# An antibody Fv against a DUF2767 family protein from Enterobacterales

Target: MQPKEEYQALYDDVCRVIGRAVVMLKESGQPITEQTLRLMLQIHNEQTKDLYLTKIYTTAKRVVG

Starting design: VH: QVQLVQSGAEVKKPGSSVKVSCKASGGSFNSYFLSWVRQAPGQGLEWMGWIIPGYGFTNYAQKFQGRVIITADESSNTAYMELNSLKSEDTAVYYCAKRGYDDDDDDDDDDYYESYIWGQGTMVTVSS VL: DIVLTQTPLSLPVSLGDQASISCRSSQSILDLFGETNLHWYLQKPGQSPKLLIYKVSNRASGVPDRFSGSGSGTDFTLKISRVEAEDLGVYFCSQESFSEILTFGAGTKLELK

Folding the sequences together gives this model.
């Protein structure tokens, strides 16, 4: 995968995990805010030891706040 | 290695409530999803809801919405499931289950996050 | 809501037989990253479920190689190449949604003829 294509795949996955975090916050009756999004992304990051997913969640946390 | 230890069996009358506990030993579960699942005698498994214990976020199956309350006490590493307005059809074994990995220092190669760790189950019998 | 349909519900066997158990989902169960979180458990009488196979085809630690999982899309299969006495019990397939909602098949009882 060329560097340009790798960047697009990373960006797409960052958007996917942010979307999931929003859905889970809504399903749990929580407000959707910068703080609650960062917390949910942190919780998800703690559920994995996969280095790529860790990079995705870490990047997503920076993007939202 | 984390273990989930549940409270003992209970016999309840219709219309009452039951509160089952699930204590984590050998690790913390404050950031993990902890689910409650029940199994009526001779039947399959039925998801009731989850909690993220450290944050108190919950999600309940629609069937149990309004009757189930899932809580956690992070200081004692214990989660609770309370089921109200009991009926005979609530007779079941109640399990807690959590995402399988923990923050222990022992092994980074574990596949804990691929599966759930289950408590031993708590039999709740509802009879008149 | 996703429904997992297991067949058969009862599977009588003799020791040494091959056994095959099917799990069909009502819709595709791919997660956000294209992985299939379809798992198989064995529950022996009086015990909690024990993981056998995770993510369709991966054997959990300590599970003998006579157990194998396969499938894609909506159709999944657990196979036991030679049934032993310790394999008797109820087998469940399971899946979790991206929001951690758990769904289980009704179970397949593997029992002696």
């Amino acid at each position: 995968m060329q560097p340009k294509e790798e960047y697009q795949a990373l960006y797409d996955d960052v958007c996917r995990v942010i979307g999931r975090a929003v859905v889970m916050l809504k399903e749990s009756g929580q407000p959707i805010t910068e703080q609650t999004l960062r917390l949910m992304l942190q919780i998800h990051n703690e559920q994995t030891k996969d280095l790529y997913l860790t990079k995705i969640y870490t990047t997503a946390k920076r993007v939202v706040g | 290695q984390v273990q989930l230890v549940q409270s003992g069996a209970e016999v309840k009358k219709p219309g009452s409530s039951v509160k089952v506990s699930c204590k984590a030993s050998g690790g913390s579960f404050n950031s993990y999803f902890l689910s409650w699942v029940r199994q009526a005698p001779g039947q399959g498994l039925e998801w009731m809801g989850w909690i993220i214990p450290g944050y108190g976020f919950t999600n309940y199956a629609q069937k149990f919405q309004g009757r189930v309350i899932i809580t956690a006490d992070e200081s004692s590493n214990t989660a609770y499931m309370e089921l109200n307005s009991l009926k005979s059809e609530d007779t079941a074994v109640y399990y807690c289950a959590k995402r399988g990995y923990d923050d222990d220092d022992d092994d980074d190669d574990d596949d804990y996050y691929e599966s759930y760790i289950w408590g031993q189950g708590t039999m709740v019998t509802v009879s008149s | 809501d996703i429904v997992l349909t297991q067949t058969p519900l009862s599977l009588p066997v003799s020791l040494g037989d091959q056994a095959s158990i099917s799990c069909r989902s009502s819709q595709s169960i791919l997660d956000l990253f294209g992985e299939t979180n379809l798992h198989w458990y064995l529950q022996k009488p009086g015990q909690s479920p024990k993981l056998l196979i995770y993510k369709v085809s991966n054997r959990a630690s300590g599970v003998p190689d006579r157990f194998s999982g396969s499938g894609s899309g909506t159709d999944f299969t657990l196979k036991i190449s030679r049934v032993e006495a310790e394999d008797l019990g109820v087998y469940f397939c399971s899946q979790e949604s991206f929001s951690e909602i758990l769904t289980f098949g009704a179970g397949t009882k593997l029992e002696l003829k």

The site is mostly helical. The heavy chain covers target Met24, Leu39, Met40 and Ile43 and reaches Glu46 and Gln47, while the light chain lies against target Arg16, Val17 and Arg20.

Binder residues are labeled heavy-chain or light-chain, numbered sequentially along each chain; all others belong to the target. All structures and binding effects are computed, and none has been tested experimentally.

## The Arg20 face and the hydrophobic patch

The first variant combines light-chain Leu32→Glu and Phe33→Trp, replacing a leucine against Arg16 and Arg20 and a ring against Asp13, Val17 and Leu53. Computed binding is essentially unchanged. The glutamate forms a salt bridge with Arg20, but light-chain Ser99 loses its hydrogen bond to Glu27, possibly offsetting it.

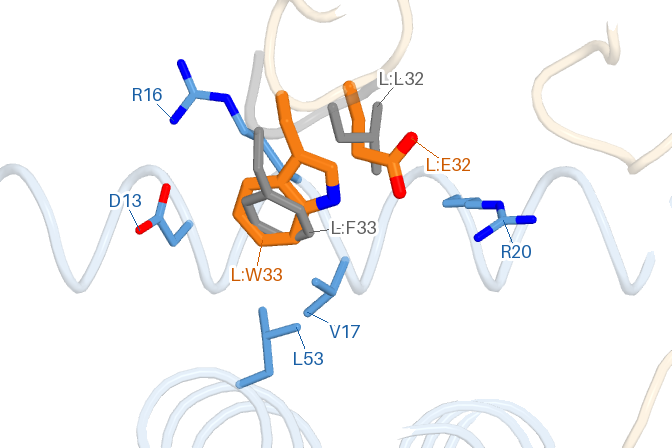
Light-chain Leu32→Glu and Phe33→Trp near Asp13, Arg16, Val17 and Arg20, with old side chains gray, new ones orange and target residues blue. These views use one predicted model apiece and draw its polar contacts as dashes; some don't hold up in repeat predictions, and the text doesn't count them.

Heavy-chain Tyr32→Thr alters a residue grazing Gln47, and light-chain Phe98→Trp enlarges a ring resting on Arg20 and Val23. The variant is predicted to bind about as well. The tryptophan keeps only the backbone hydrogen bond to Arg20, suggesting that ring packing here is dispensable.

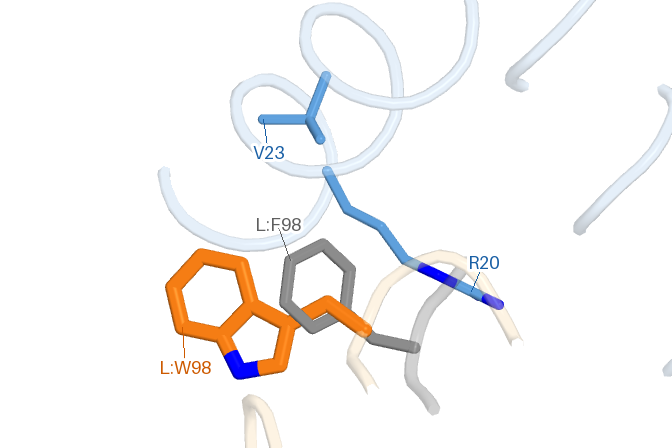
Light-chain Phe98→Trp beside Arg20 and Val23.

Heavy-chain Ile52→Trp and light-chain Ser99→Arg enlarge residues that contact, respectively, Met40 and Ile43, and Met24 and Glu27. Computed binding falls sharply. No reliable complex emerges; crowding at either position is plausible.

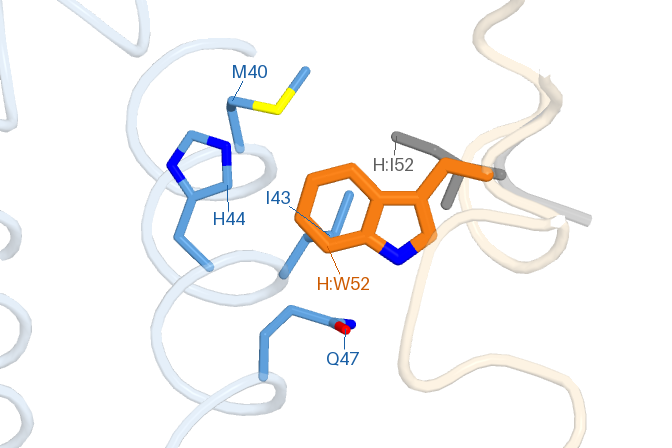
Heavy-chain Ile52→Trp, overlaid on the earlier pose, near Met40 and Ile43.

Light-chain Leu32→Ile and Phe98→Asp change two residues that lean on Arg20. This variant is predicted to bind far better and becomes the running best. The isoleucine adds contact with Val17 and a backbone hydrogen bond to Arg16. The aspartate keeps the backbone bond to Arg20, and its charge may suit that arginine, although no salt bridge appears. Either substitution could be responsible.

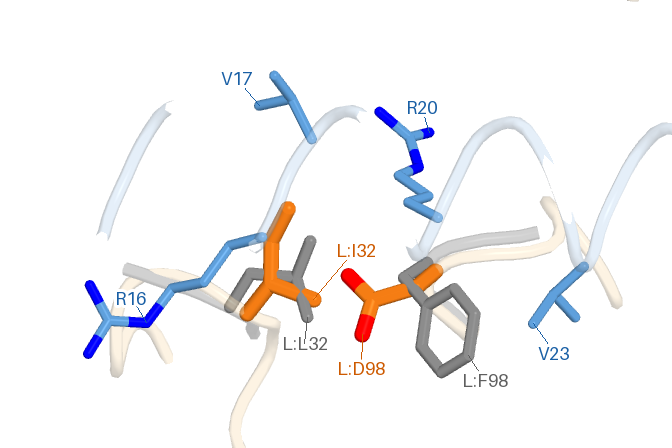
Light-chain Leu32→Ile and Phe98→Asp with Arg16, Val17, Arg20 and Val23.

## Around Leu39 and Ile43

Heavy-chain Phe57→Ile replaces a ring lying over Gln30, Leu39 and Met40, while heavy-chain Asp102→Tyr changes a residue at the fringe of Lys49. Computed binding holds level. The isoleucine keeps only Gln30 and the new tyrosine finds no lasting partner, but heavy-chain Tyr101 now meets Lys49, perhaps compensating.

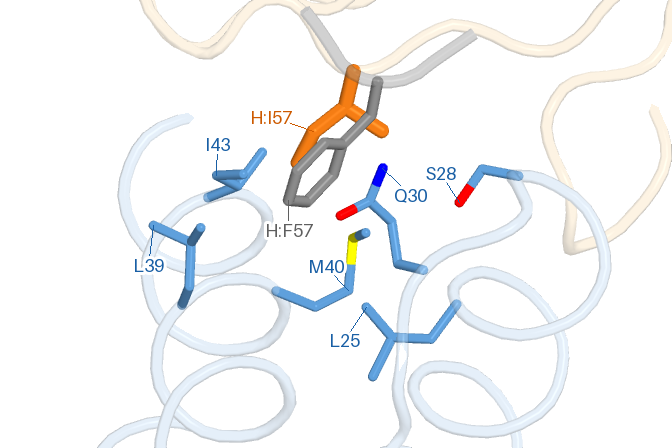
Heavy-chain Phe57→Ile near Gln30, Leu39 and Met40.

The next variant carries heavy-chain Tyr32→Phe (at Gln47) and Tyr55→Ile (at Leu39 and Ile43), plus light-chain Phe33→Arg (at Asp13, Val17 and Leu53) and Ser99→Arg (at Glu27). It is much less likely to bind, by the model. The arginines form salt bridges to Asp50 and Glu27, but light-chain Arg33 leaves Asp13 and Val17, heavy-chain Ile55 misses Ile43, and light-chain Ile32 slips off Arg20. The new ion pairs apparently cannot repay the lost packing.

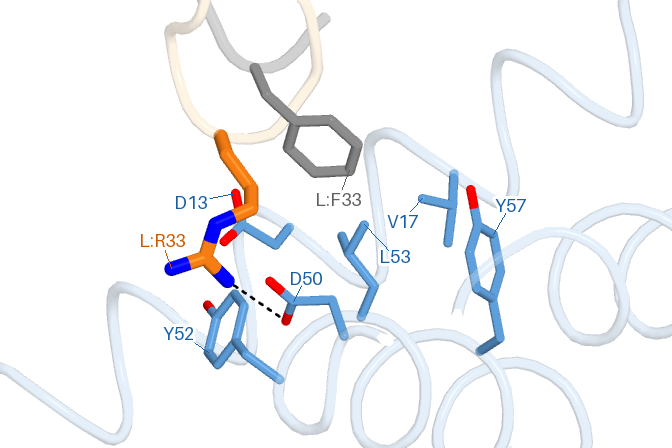
Light-chain Phe33→Arg among Asp13, Val17, Asp50 and Leu53.

Heavy-chain Tyr55→Val, made alone, shrinks the side chain on Leu39 and Ile43. Computed binding goes up, making this the running best. Valine keeps both contacts, while heavy-chain Phe57 reaches Leu25 and the heavy-chain Thr58 backbone bonds to Ser28. A compact hydrophobic group probably covers this spot while letting the loop settle closer.

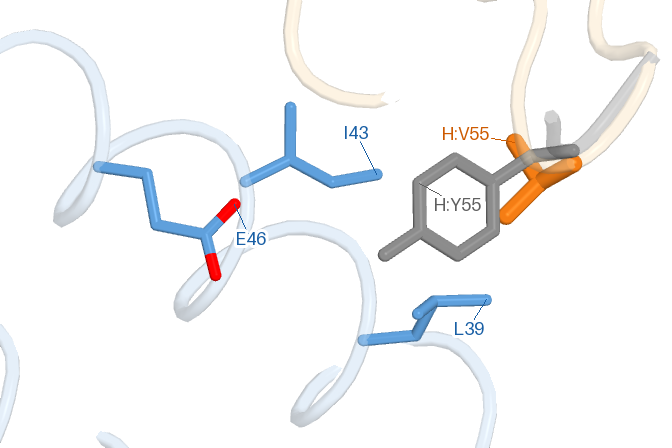
Heavy-chain Tyr55→Val beside Leu39 and Ile43.

Heavy-chain Phe33→Val and Phe57→Ser remove rings that together span Met24, Leu25, Gln30, Leu39, Met40, Ile43 and His44. With them come heavy-chain Val55→Tyr, a reversion, and Asp109→Tyr, at a position without stable contact. The variant is predicted to bind far worse. It has no dependable pose, plausibly because so much hydrophobic cover is gone.

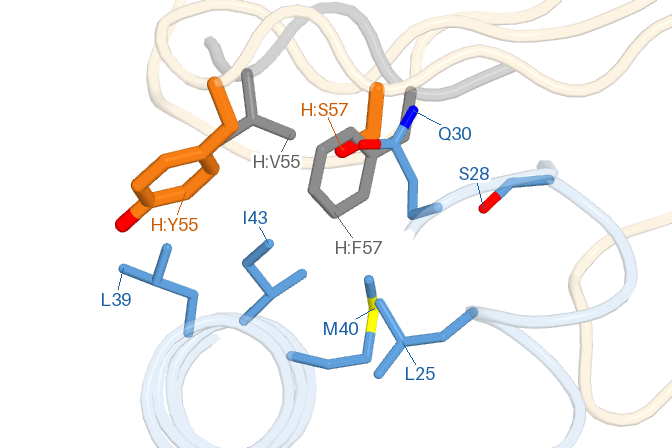
Heavy-chain Phe57→Ser and Val55→Tyr near Leu25, Gln30, Leu39, Met40 and Ile43.

## The Glu46–Lys49 edge

Another variant joins heavy-chain Ser31→Ala (at Glu46 and Gln47), Ile52→Met (at Met40 and Ile43), Val55→Phe (at Leu39 and Ile43) and Tyr112→Gln (at Thr48 and Lys49). Computed binding drops steeply. The glutamine bonds to the Gln47 backbone but gives up Lys49, and the alanine loses the backbone bond to Gln47. Heavy-chain Phe57 leaves Met40 and heavy-chain Thr58 releases Ser28, so bulkier neighbors may be displacing their loop.

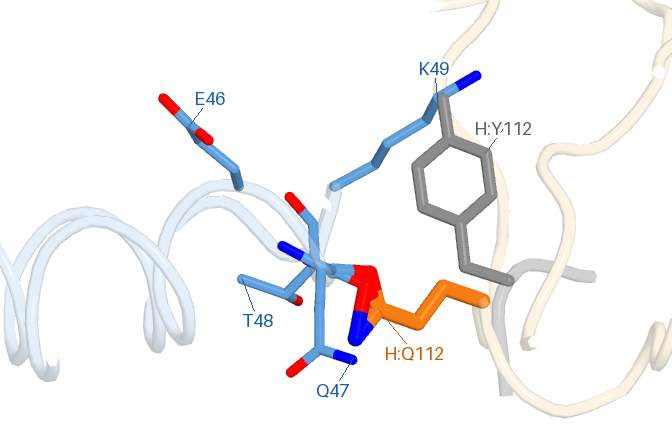
Heavy-chain Tyr112→Gln near Gln47, Thr48 and Lys49.

Heavy-chain Ser31→Thr adds a methyl group beside Glu46 and Gln47, and light-chain Glu35→Asp shortens a residue with no regular target contact. Predicted binding stays about the same. The threonine makes no persistent contact, suggesting that this edge position contributes little.

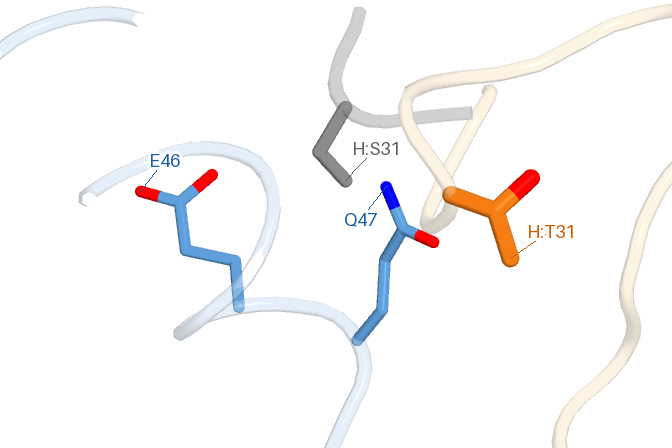
Heavy-chain Ser31→Thr beside Glu46 and Gln47.

Heavy-chain Ser31→Thr is next paired with light-chain Leu30→Gln, at a position clear of the target. The variant is about as likely to bind, by the model. Here the threonine retains the serine's contacts, which therefore seem to come and go at little cost.

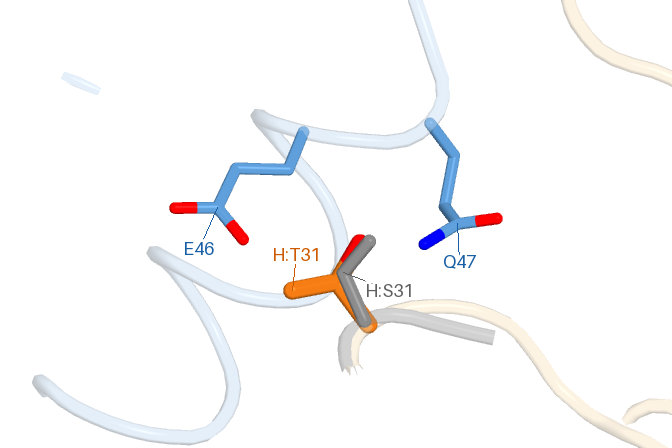
Heavy-chain Ser31→Thr with Glu46 and Gln47.

That pair returns alongside heavy-chain Ile52→Thr (at Met40 and Ile43) and Tyr113→Val (at Gln47 and Thr48). The combination is predicted to bind better and becomes the running best. Heavy-chain Thr52 keeps only Ile43 and heavy-chain Val113 loses steady contact, but heavy-chain Phe33 gains Met40 and heavy-chain Tyr101 bonds to the Gln47 backbone. Since the pair alone was neutral, the two smaller side chains are the likelier cause, perhaps making room for those rings.

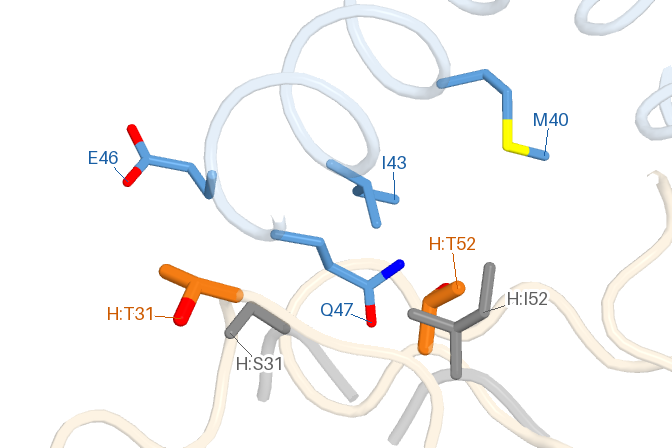
Heavy-chain Ser31→Thr and Ile52→Thr near Met40, Ile43, Glu46 and Gln47.

## The aromatic core and its flanks

Heavy-chain Phe33→Leu, Trp50→Phe and Phe57→Tyr alter the rings covering Met24, Met40 and their neighbors, and heavy-chain Arg99→His changes a residue brushing Gln47. Computed binding goes down. The pose shifts, with the leucine and new phenylalanine making only glancing contact and the tyrosine leaving Leu39 and Met40 to hydrogen-bond with Glu27. Thinner hydrophobic packing is the probable cost.

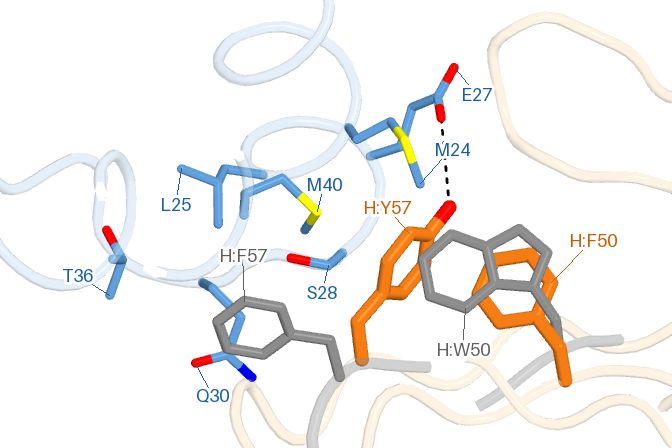
Heavy-chain Phe57→Tyr and Trp50→Phe near Met24, Glu27, Gln30 and Met40.

Light-chain Ile29→Leu and Glu35→Asp are conservative substitutions at positions with no sustained target contact. Computed binding hardly moves. Neither new residue engages the target, which fits that result.

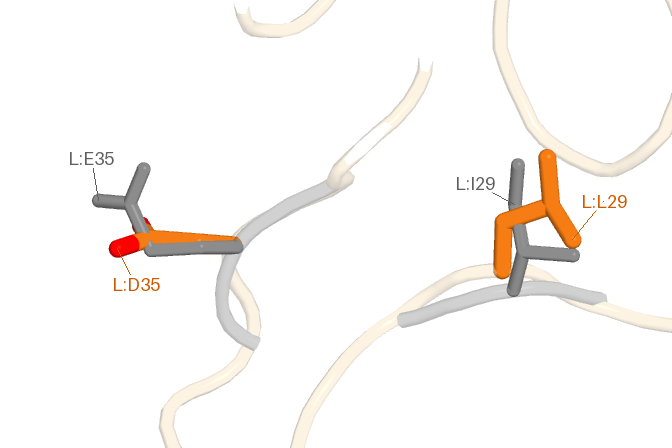
Light-chain Ile29→Leu and Glu35→Asp, with no target residue close enough to show.

Heavy-chain Trp50→Ile (at Met24), Arg99→Ala (near Gln47) and Tyr101→Glu (at Gln47 and Lys49) accompany light-chain Ile32→Gln (at Arg16, Val17 and Arg20). The model makes this variant far less likely to bind. It finds no convincing placement, perhaps because packing is stripped from several parts of the site at once.

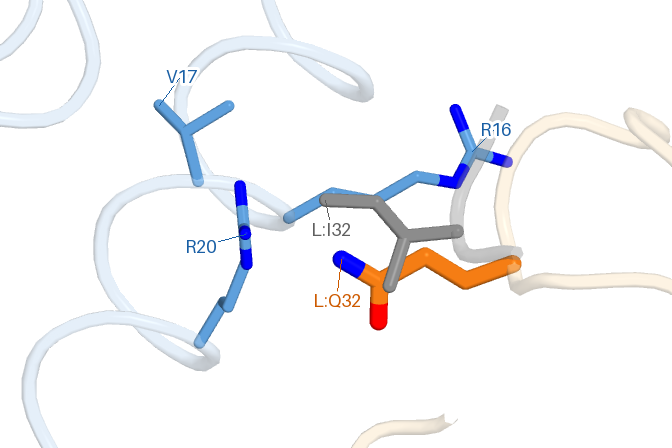
Light-chain Ile32→Gln, overlaid on the earlier pose, near Arg16, Val17 and Arg20.

Heavy-chain Phe57→Tyr changes the ring reaching from Leu25 to Met40, heavy-chain Tyr101→Asn and Tyr112→His replace the rings at Lys49, and light-chain Ile32→Val trims the residue on Arg16, Val17 and Arg20. The result is predicted to bind much worse. Its pose is too uncertain for contacts to explain why, though both variants replacing heavy-chain Tyr101 fare badly.

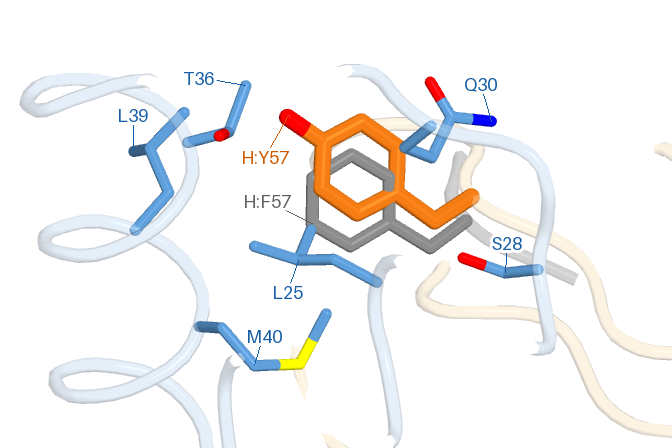
Heavy-chain Phe57→Tyr near Leu25, Gln30, Thr36, Leu39 and Met40.

## What the target wants

The best design carries heavy-chain Ser31→Thr, Ile52→Thr, Tyr55→Val and Tyr113→Val with light-chain Leu30→Gln, Leu32→Ile and Phe98→Asp. It is predicted to bind far better than the start, with a confidently modeled interface.

Final design: VH: QVQLVQSGAEVKKPGSSVKVSCKASGGSFNTYFLSWVRQAPGQGLEWMGWITPGVGFTNYAQKFQGRVIITADESSNTAYMELNSLKSEDTAVYYCAKRGYDDDDDDDDDDYVESYIWGQGTMVTVSS VL: DIVLTQTPLSLPVSLGDQASISCRSSQSIQDIFGETNLHWYLQKPGQSPKLLIYKVSNRASGVPDRFSGSGSGTDFTLKISRVEAEDLGVYFCSQESDSEILTFGAGTKLELK

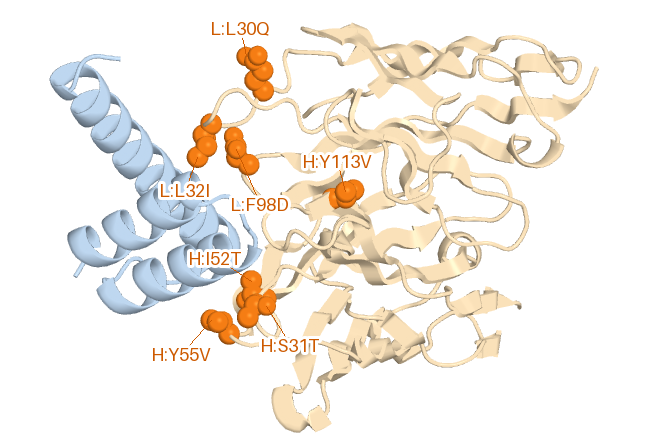
The final complex, target pale blue and binder pale orange, with side chains differing from the start as orange spheres.

The predictions favor an aromatic core with compact neighbors. Heavy-chain Phe33, Trp50 and Phe57 cover the patch around Met24 and Met40, with small residues at heavy-chain 52 and 55 against Ile43. Heavy-chain Tyr101 holds Gln47 and, with heavy-chain Tyr112, Lys49. On the light chain, they favor hydrophobic Ile32 and Phe33 over Val17, acidic Asp98 and Glu100 beside Arg20, and small, polar Ser99 facing Glu27.

They disfavor bulk at heavy-chain 52 and 55, arginine at light-chain 99, stripping several rings together, and trading packing for salt bridges. Only heavy-chain Tyr55→Val was tested alone, so the other preferences are inferred from combinations.